The starting design is a nanobody (VHH) of 121 residues, modelled against ribulose-phosphate 3-epimerase from Candidatus Kaiserbacteria. All structures and binding outcomes here come from computer prediction, and none has been measured in an experiment.

Target sequence: MRDKTLEIIPTCVPRSAADLAQSAHAISSFSSSIHIDIVDGIFAPSYTWPYTKNGVFEDFDLSSVSGLSAEIHLMVEEPREIGLQFARAGASRILGHVEAFDSENDAHSALYAWRRSDVREVGLGILMGTPLEVLEHHMLIVDVVHVMTIASIGKQGIPYDKNAPARVAEFHRHHPEVMISVDGGVSASNIEELARAGASRFCVGSAIVKAADPAKEYARLKTLAQKAIE

Starting design: QVQLQESGGGLVQAGGSLRLSCAASGRGIIVLLMGWYRQAPGKERELVATISQSLVTNYADSVRGRFTIARDNAKNTVYLQMNSLNPEDTAVYYCNADIVFVGNWRLREYWGQGTQVTVSS

Co-folded model of the target and the binder:
Amino acid sequence: MRDKTLEIIPTCVPRSAADLAQSAHAISSFSSSIHIDIVDGIFAPSYTWPYTKNGVFEDFDLSSVSGLSAEIHLMVEEPREIGLQFARAGASRILGHVEAFDSENDAHSALYAWRRSDVREVGLGILMGTPLEVLEHHMLIVDVVHVMTIASIGKQGIPYDKNAPARVAEFHRHHPEVMISVDGGVSASNIEELARAGASRFCVGSAIVKAADPAKEYARLKTLAQKAIE
Amino acid sequence: QVQLQESGGGLVQAGGSLRLSCAASGRGIIVLLMGWYRQAPGKERELVATISQSLVTNYADSVRGRFTIARDNAKNTVYLQMNSLNPEDTAVYYCNADIVFVGNWRLREYWGQGTQVTVSS
Repeated sequence: MRDKTLEIIPTCVPRSAADLAQSAHAISSFSSSIHIDIVDGIFAPSYTWPYTKNGVFEDFDLSSVSGLSAEIHLMVEEPREIGLQFARAGASRILGHVEAFDSENDAHSALYAWRRSDVREVGLGILMGTPLEVLEHHMLIVDVVHVMTIASIGKQGIPYDKNAPARVAEFHRHHPEVMISVDGGVSASNIEELARAGASRFCVGSAIVKAADPAKEYARLKTLAQKAIE
Repeated sequence: QVQLQESGGGLVQAGGSLRLSCAASGRGIIVLLMGWYRQAPGKERELVATISQSLVTNYADSVRGRFTIARDNAKNTVYLQMNSLNPEDTAVYYCNADIVFVGNWRLREYWGQGTQVTVSS
């Protein structure tokens, strides 16, 4: 059975191996986990380490994050193969996007391949506008459903979608046993509403990283989410 | 086959207004994010505005307060109302949409052919 313990996960959008190492070092002072965005420049219009340009994936390792539980958020056109490389590198959790697969069978194949590579959890991300029904075929395989709370990925300035809590609540009502993670514009201004709706994992980027005191903001967000469900 | 059909461009004097529209058509499509980008001669294509299926908007700083993006989900159509135009708004304006297809749910990005907007001083 999956543990539905409340979790705040600081995020990193790595521009380089050095950027990842610096982010991991800062995050390790207050968190045991890190959420790493991996974007290939094809699935979404920007790219991150270990890509060096659109579609050009380079050799890498995860030694700089070895003290943290690494969750890999794959926003790439080839999620099965890229996910396997991160699994072999020691990632704890692999999340692929349902919209990155050509078929239901391709998604199932990837989820099973990642699970067989000794990762602790596998999951599927879903964009705000993609019908929730597509997830029904995967419920016996996934450990977590990762709900994006912004309308698009890889585009600058896309704001938090105020309809995200209703979408989380709809999914939670139909699948109350499934772990729900949320990502995109999460902050003190919306985390309570998301928690009340049924989310129990909160991937938080700029609200923590750009705070005057990131450790304090991390603790504050956890308190806000915990109080909302008490 | 998906088509993005833009209309509404043209020539206008500084201080004037134009309204662009773009309709997405295709069998079995669900249109997620829609928006407008522009490209002036010799410059890179830049964001103007986006609007999500739930009507959440985003604007480039250069157009905030002057341009308004709106969307009709029943018609899969996005509109850009451009007020207080100045010569620096002169560009080809491109419609952009993120679309998934019923059946395989694969995300695809689509662009229109572009419509010229020319603002004379």

Residues are numbered sequentially along each chain, not by an antibody scheme. The nanobody sits mostly on target loops and uses all three of its own binding loops, the CDRs. In CDR1, I30 and L32 lie against the target's P131, L127 and G129. In CDR2, S54, V56 and N58 meet the target stretch from G157 to N163. CDR3 supplies the charged contacts, pairing D98 and E109 with the target's K155, and R106 with its E77 and D102. The same loop lays W105 and L107 against largely nonpolar surface.

Each step makes one swap in the binder and is compared with the running best, initially this design.

## Step 1: L33F

In CDR1, L33 only grazes the target's A151, S152, K155 and I158. Replacing it with phenylalanine is predicted to stabilize the complex, and the swap is kept. F33 rests against all of these residues, so the larger, flat ring probably fills space that leucine leaves open.

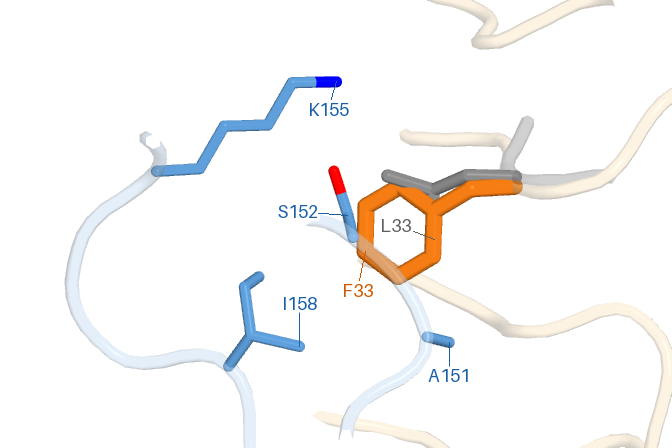
L33F beside target A151, S152, K155 and I158, with the old side chain gray, the new one orange and target residues blue. Each close-up shows one of several predicted models, with close polar atoms joined by dashes; the text counts only contacts that most of the models share.

## Step 2: V102T

The binder's V102, in CDR3, has no lasting contact with the target. With threonine there, the modelled interaction gets stronger, and T102 joins the running best. It makes no steady contact either, so the contacts do not explain the gain.

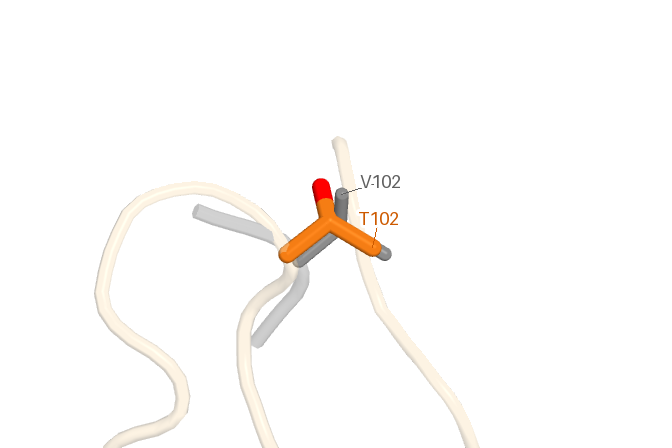
V102T, with no target residue close enough to be drawn.

## Step 3: W105P

W105 in CDR3 lies against the target's P131 and V134. A proline here is predicted to destabilize the complex, so tryptophan stays. P105 still meets V134 but loses P131. Its small ring probably covers too little of this nonpolar patch, and it may also constrain the loop.

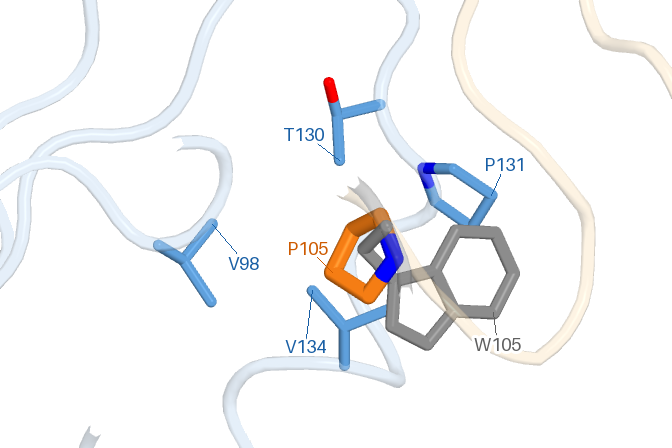
W105P near target V98, T130, P131 and V134.

## Step 4: F33M

In the running best, F33 nestles against the target's A151, S152 and I158. Methionine takes its place, and the modelled interaction gets much weaker, so the swap is dropped. The model cannot place this variant with confidence, leaving no contacts to interpret. One possibility is that a flexible chain, though hydrophobic, cannot stand in for a rigid ring.

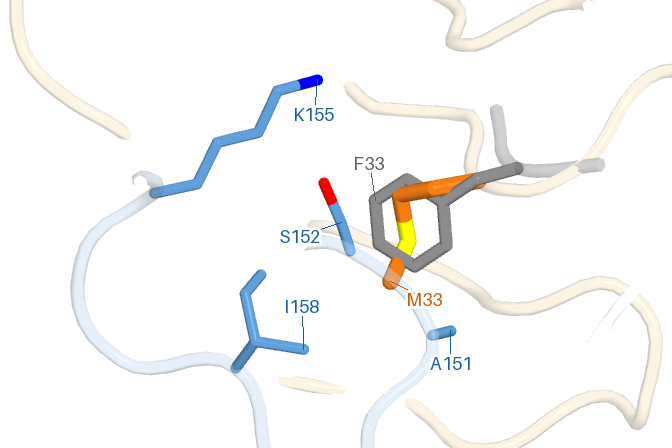
F33M near target A151, S152, K155 and I158.

## Step 5: S52G

S52 in CDR2 brushes the target's A151 and D161. Removing its side chain is predicted to stabilize the complex, and G52 is carried forward. Glycine only skims A151, but nearby the binder's S54 gains a backbone hydrogen bond with the target's N163. The extra room or flexibility may let the loop settle more comfortably.

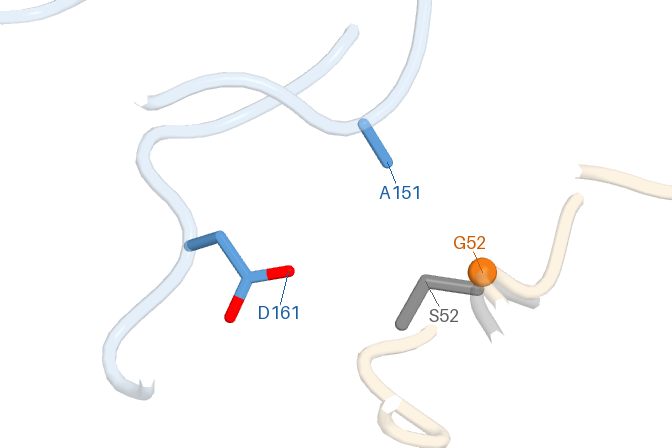
S52G near target A151 and D161.

## Step 6: D98E

The binder's D98, in CDR3, hydrogen-bonds to the target's S152 and forms a salt bridge with K155. Glutamate keeps the charge and adds one methylene group. The modelled interaction gets stronger, and E98 enters the running best. Its partners are the same, so the contacts alone do not account for the gain, though longer reach may give the carboxylate better geometry.

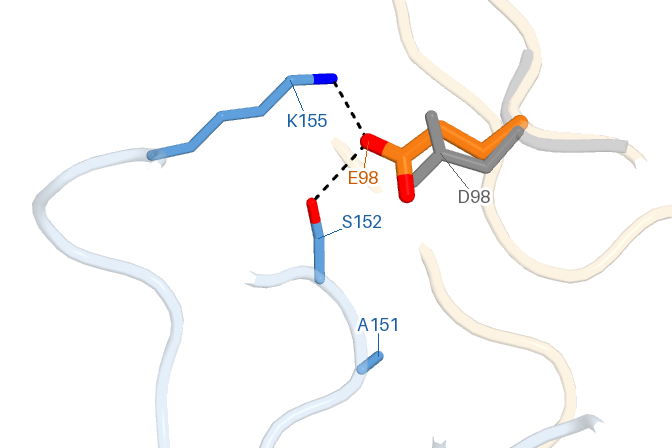
D98E near target A151, S152 and K155.

## Step 7: F33Q

Polar glutamine replaces the ring that lies against the target's A151, S152 and I158. This is predicted to destabilize the complex greatly, and F33 remains. Q33 touches S152 and hydrogen-bonds to it, but loses A151 and I158. The new bond apparently cannot repay the lost nonpolar contact.

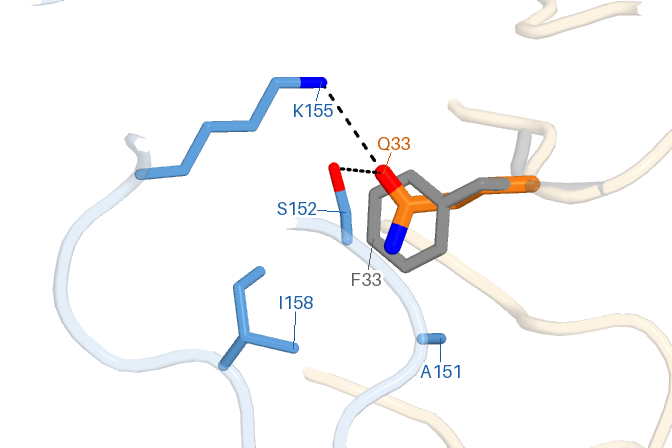
F33Q near target A151, S152, K155 and I158.

## Step 8: W105S

The tryptophan covering the target's P131 and V134 now becomes a small, polar serine. The modelled interaction weakens, and the running best is unchanged. S105 keeps V134 and hydrogen-bonds to the backbone of the target's V98, while the binder's L107 gains contact with the target's E99. As with proline, however, P131 is lost, which suggests that a side chain broad enough to span the patch matters more.

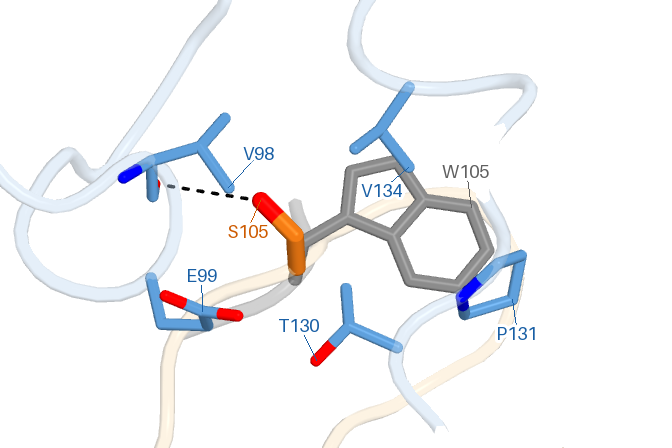
W105S near target V98, E99, T130, P131 and V134.

## Step 9: F33L

This swap restores the original leucine in place of the ring touching the target's A151, S152 and I158, now with T102, G52 and E98 present in the binder. The prediction is a strongly destabilized complex, so phenylalanine is retained. L33 holds on only to S152. In agreement with step 1, hydrophobicity seems insufficient without the ring's size and shape.

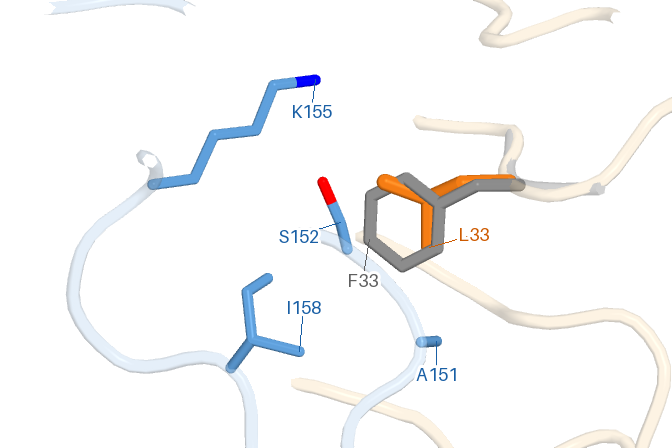
F33L near target A151, S152, K155 and I158.

## Step 10: N58E

N58 in CDR2 hydrogen-bonds to the backbone of the target's G157 and leans on P159. With glutamate, the modelled interaction gets far weaker, and the swap is discarded. E58 still touches P159, but the hydrogen bond is gone, and the binder's R106 also stops resting on the target's A100. Asparagine can donate a hydrogen bond to a backbone carbonyl, whereas charged glutamate cannot, which may explain the loss.

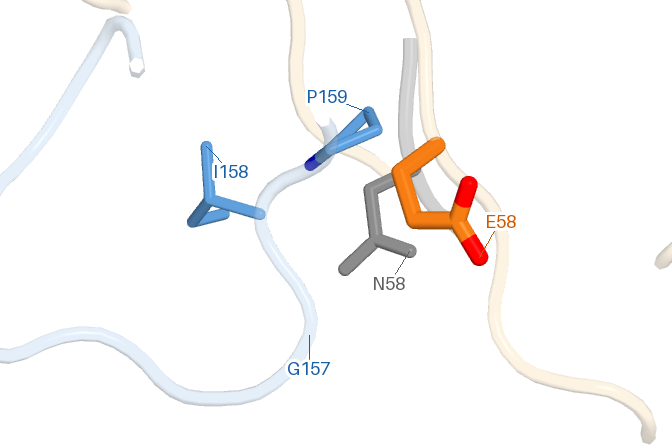
N58E near target G157, I158 and P159.

## Step 11: R106N

R106 in CDR3 forms salt bridges with the target's E77 and D102, lies against A100 and hydrogen-bonds to that residue's backbone. Asparagine is predicted to destabilize the complex, so arginine stays. N106 trades these contacts for a hydrogen bond to the backbone of the target's F101. It probably lacks the charge and length to engage the acidic residues.

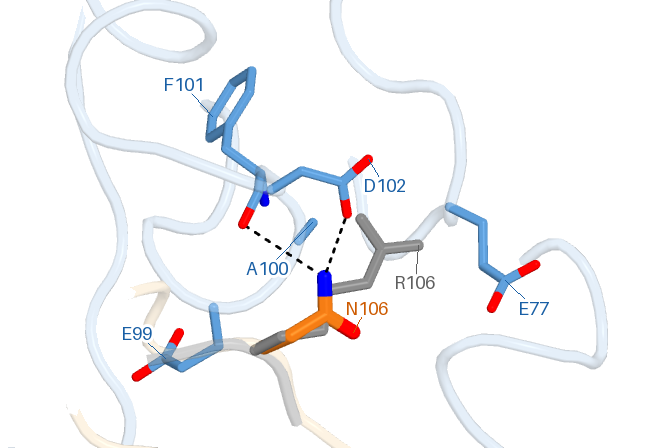
R106N near target E77, E99, A100, F101 and D102.

## Step 12: E98T

The binder's E98, bonded to the target's S152 and paired with K155, becomes threonine. The modelled interaction weakens sharply, and E98 is kept. T98 loses both the hydrogen bond and the salt bridge, and hardly reaches K155. Since aspartate and glutamate both make these contacts, the carboxylate is likely what the site needs.

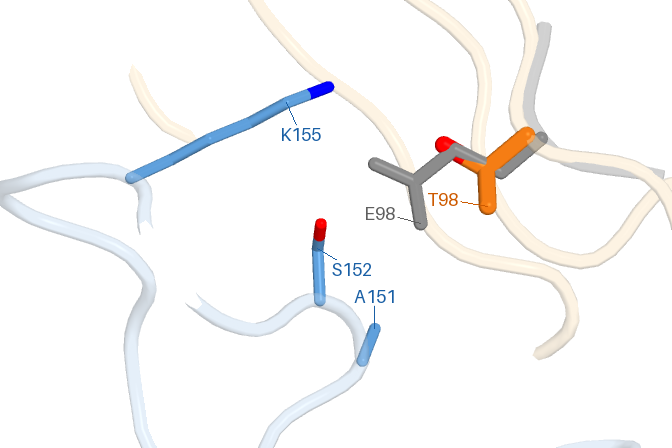
E98T near target A151, S152 and K155.

## Step 13: F33G

Glycine removes the whole side chain that sits against the target's A151, S152 and I158. A large destabilization of the complex is predicted, and the swap is set aside. As with methionine, no reliable binding arrangement emerges. The missing ring presumably leaves a gap, although there are no contacts to confirm this.

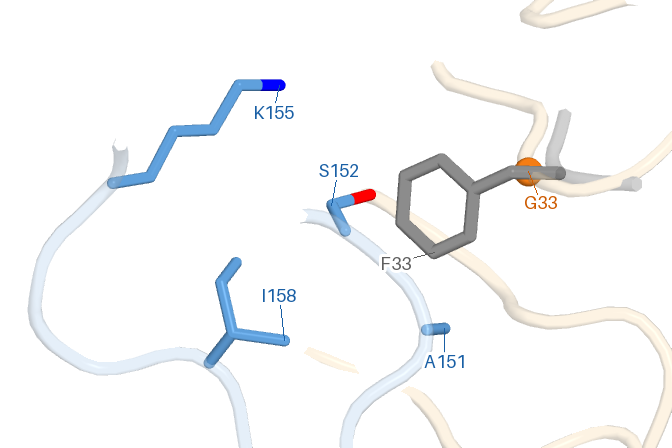
F33G near target A151, S152, K155 and I158.

## Step 14: F33T

Threonine puts a short, branched side chain with a hydroxyl where F33 meets the target's A151, S152 and I158. The modelled interaction becomes much weaker, so F33 stays. T33 touches S152 and hydrogen-bonds to the backbone of A151, but does not reach I158. The binder's R106 also ceases to lie against the target's A100. As with glutamine, a hydrogen bond seems a poor exchange for the ring's close fit.

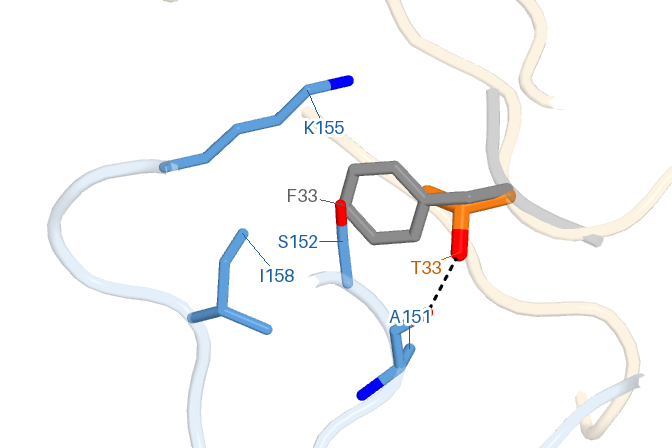
F33T near target A151, S152, K155 and I158.

## Step 15: R106K

Lysine replaces the arginine that bridges to the target's E77 and D102 and both touches and hydrogen-bonds to A100. The predicted stability of the complex is about the same, and the running best keeps R106. K106 preserves the salt bridges and lies against A100 and D102, though it loses the backbone hydrogen bond. Taken with step 11, this suggests that a long, positive side chain matters more than that bond.

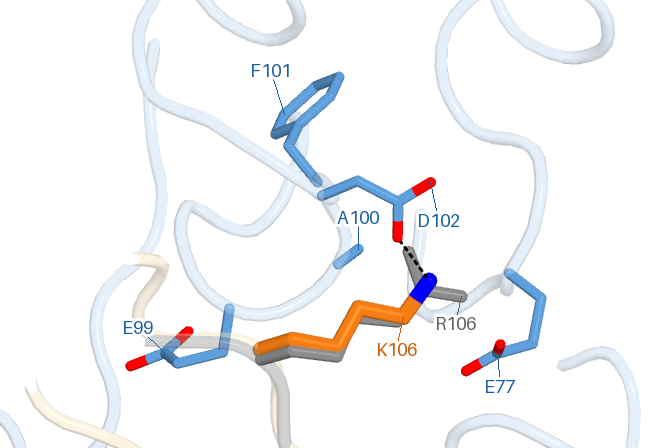
R106K near target E77, E99, A100, F101 and D102.

## The final design

The best design overall is the one reached in step 6, carrying L33F, S52G, D98E and V102T. Its modelled interaction is much stronger than that of the starting design, and its interface is predicted with confidence. It also shows a salt bridge between the binder's R108 and the target's E77.

Final design: QVQLQESGGGLVQAGGSLRLSCAASGRGIIVLFMGWYRQAPGKERELVATIGQSLVTNYADSVRGRFTIARDNAKNTVYLQMNSLNPEDTAVYYCNAEIVFTGNWRLREYWGQGTQVTVSS

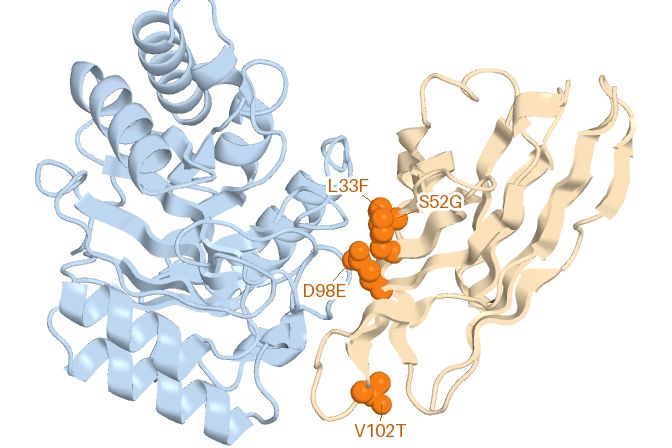
The whole final complex, with the target pale blue, the binder pale orange and side chains that differ from the start as orange spheres.

## What this target wants

The predictions favor phenylalanine at binder position 33, against the target's A151, S152 and I158. They also favor complementary charges: an acid at binder position 98, preferably glutamate, for the target's S152 and K155, and arginine or lysine at 106 for its E77 and D102. Among the residues tried, the binder does best with broad tryptophan at 105, over the target's P131 and V134, and with asparagine at 58, bonded to the G157 backbone. Glycine at 52 and threonine at 102 are favored too, although they make little or no direct contact.

The predictions argue most strongly against giving up the ring at 33, neutralizing 98 or putting an acid at 58. They also disfavor shrinking 105 or making 106 short and neutral. Across these steps, a new hydrogen bond never makes up in the model for lost nonpolar contact or a lost salt bridge.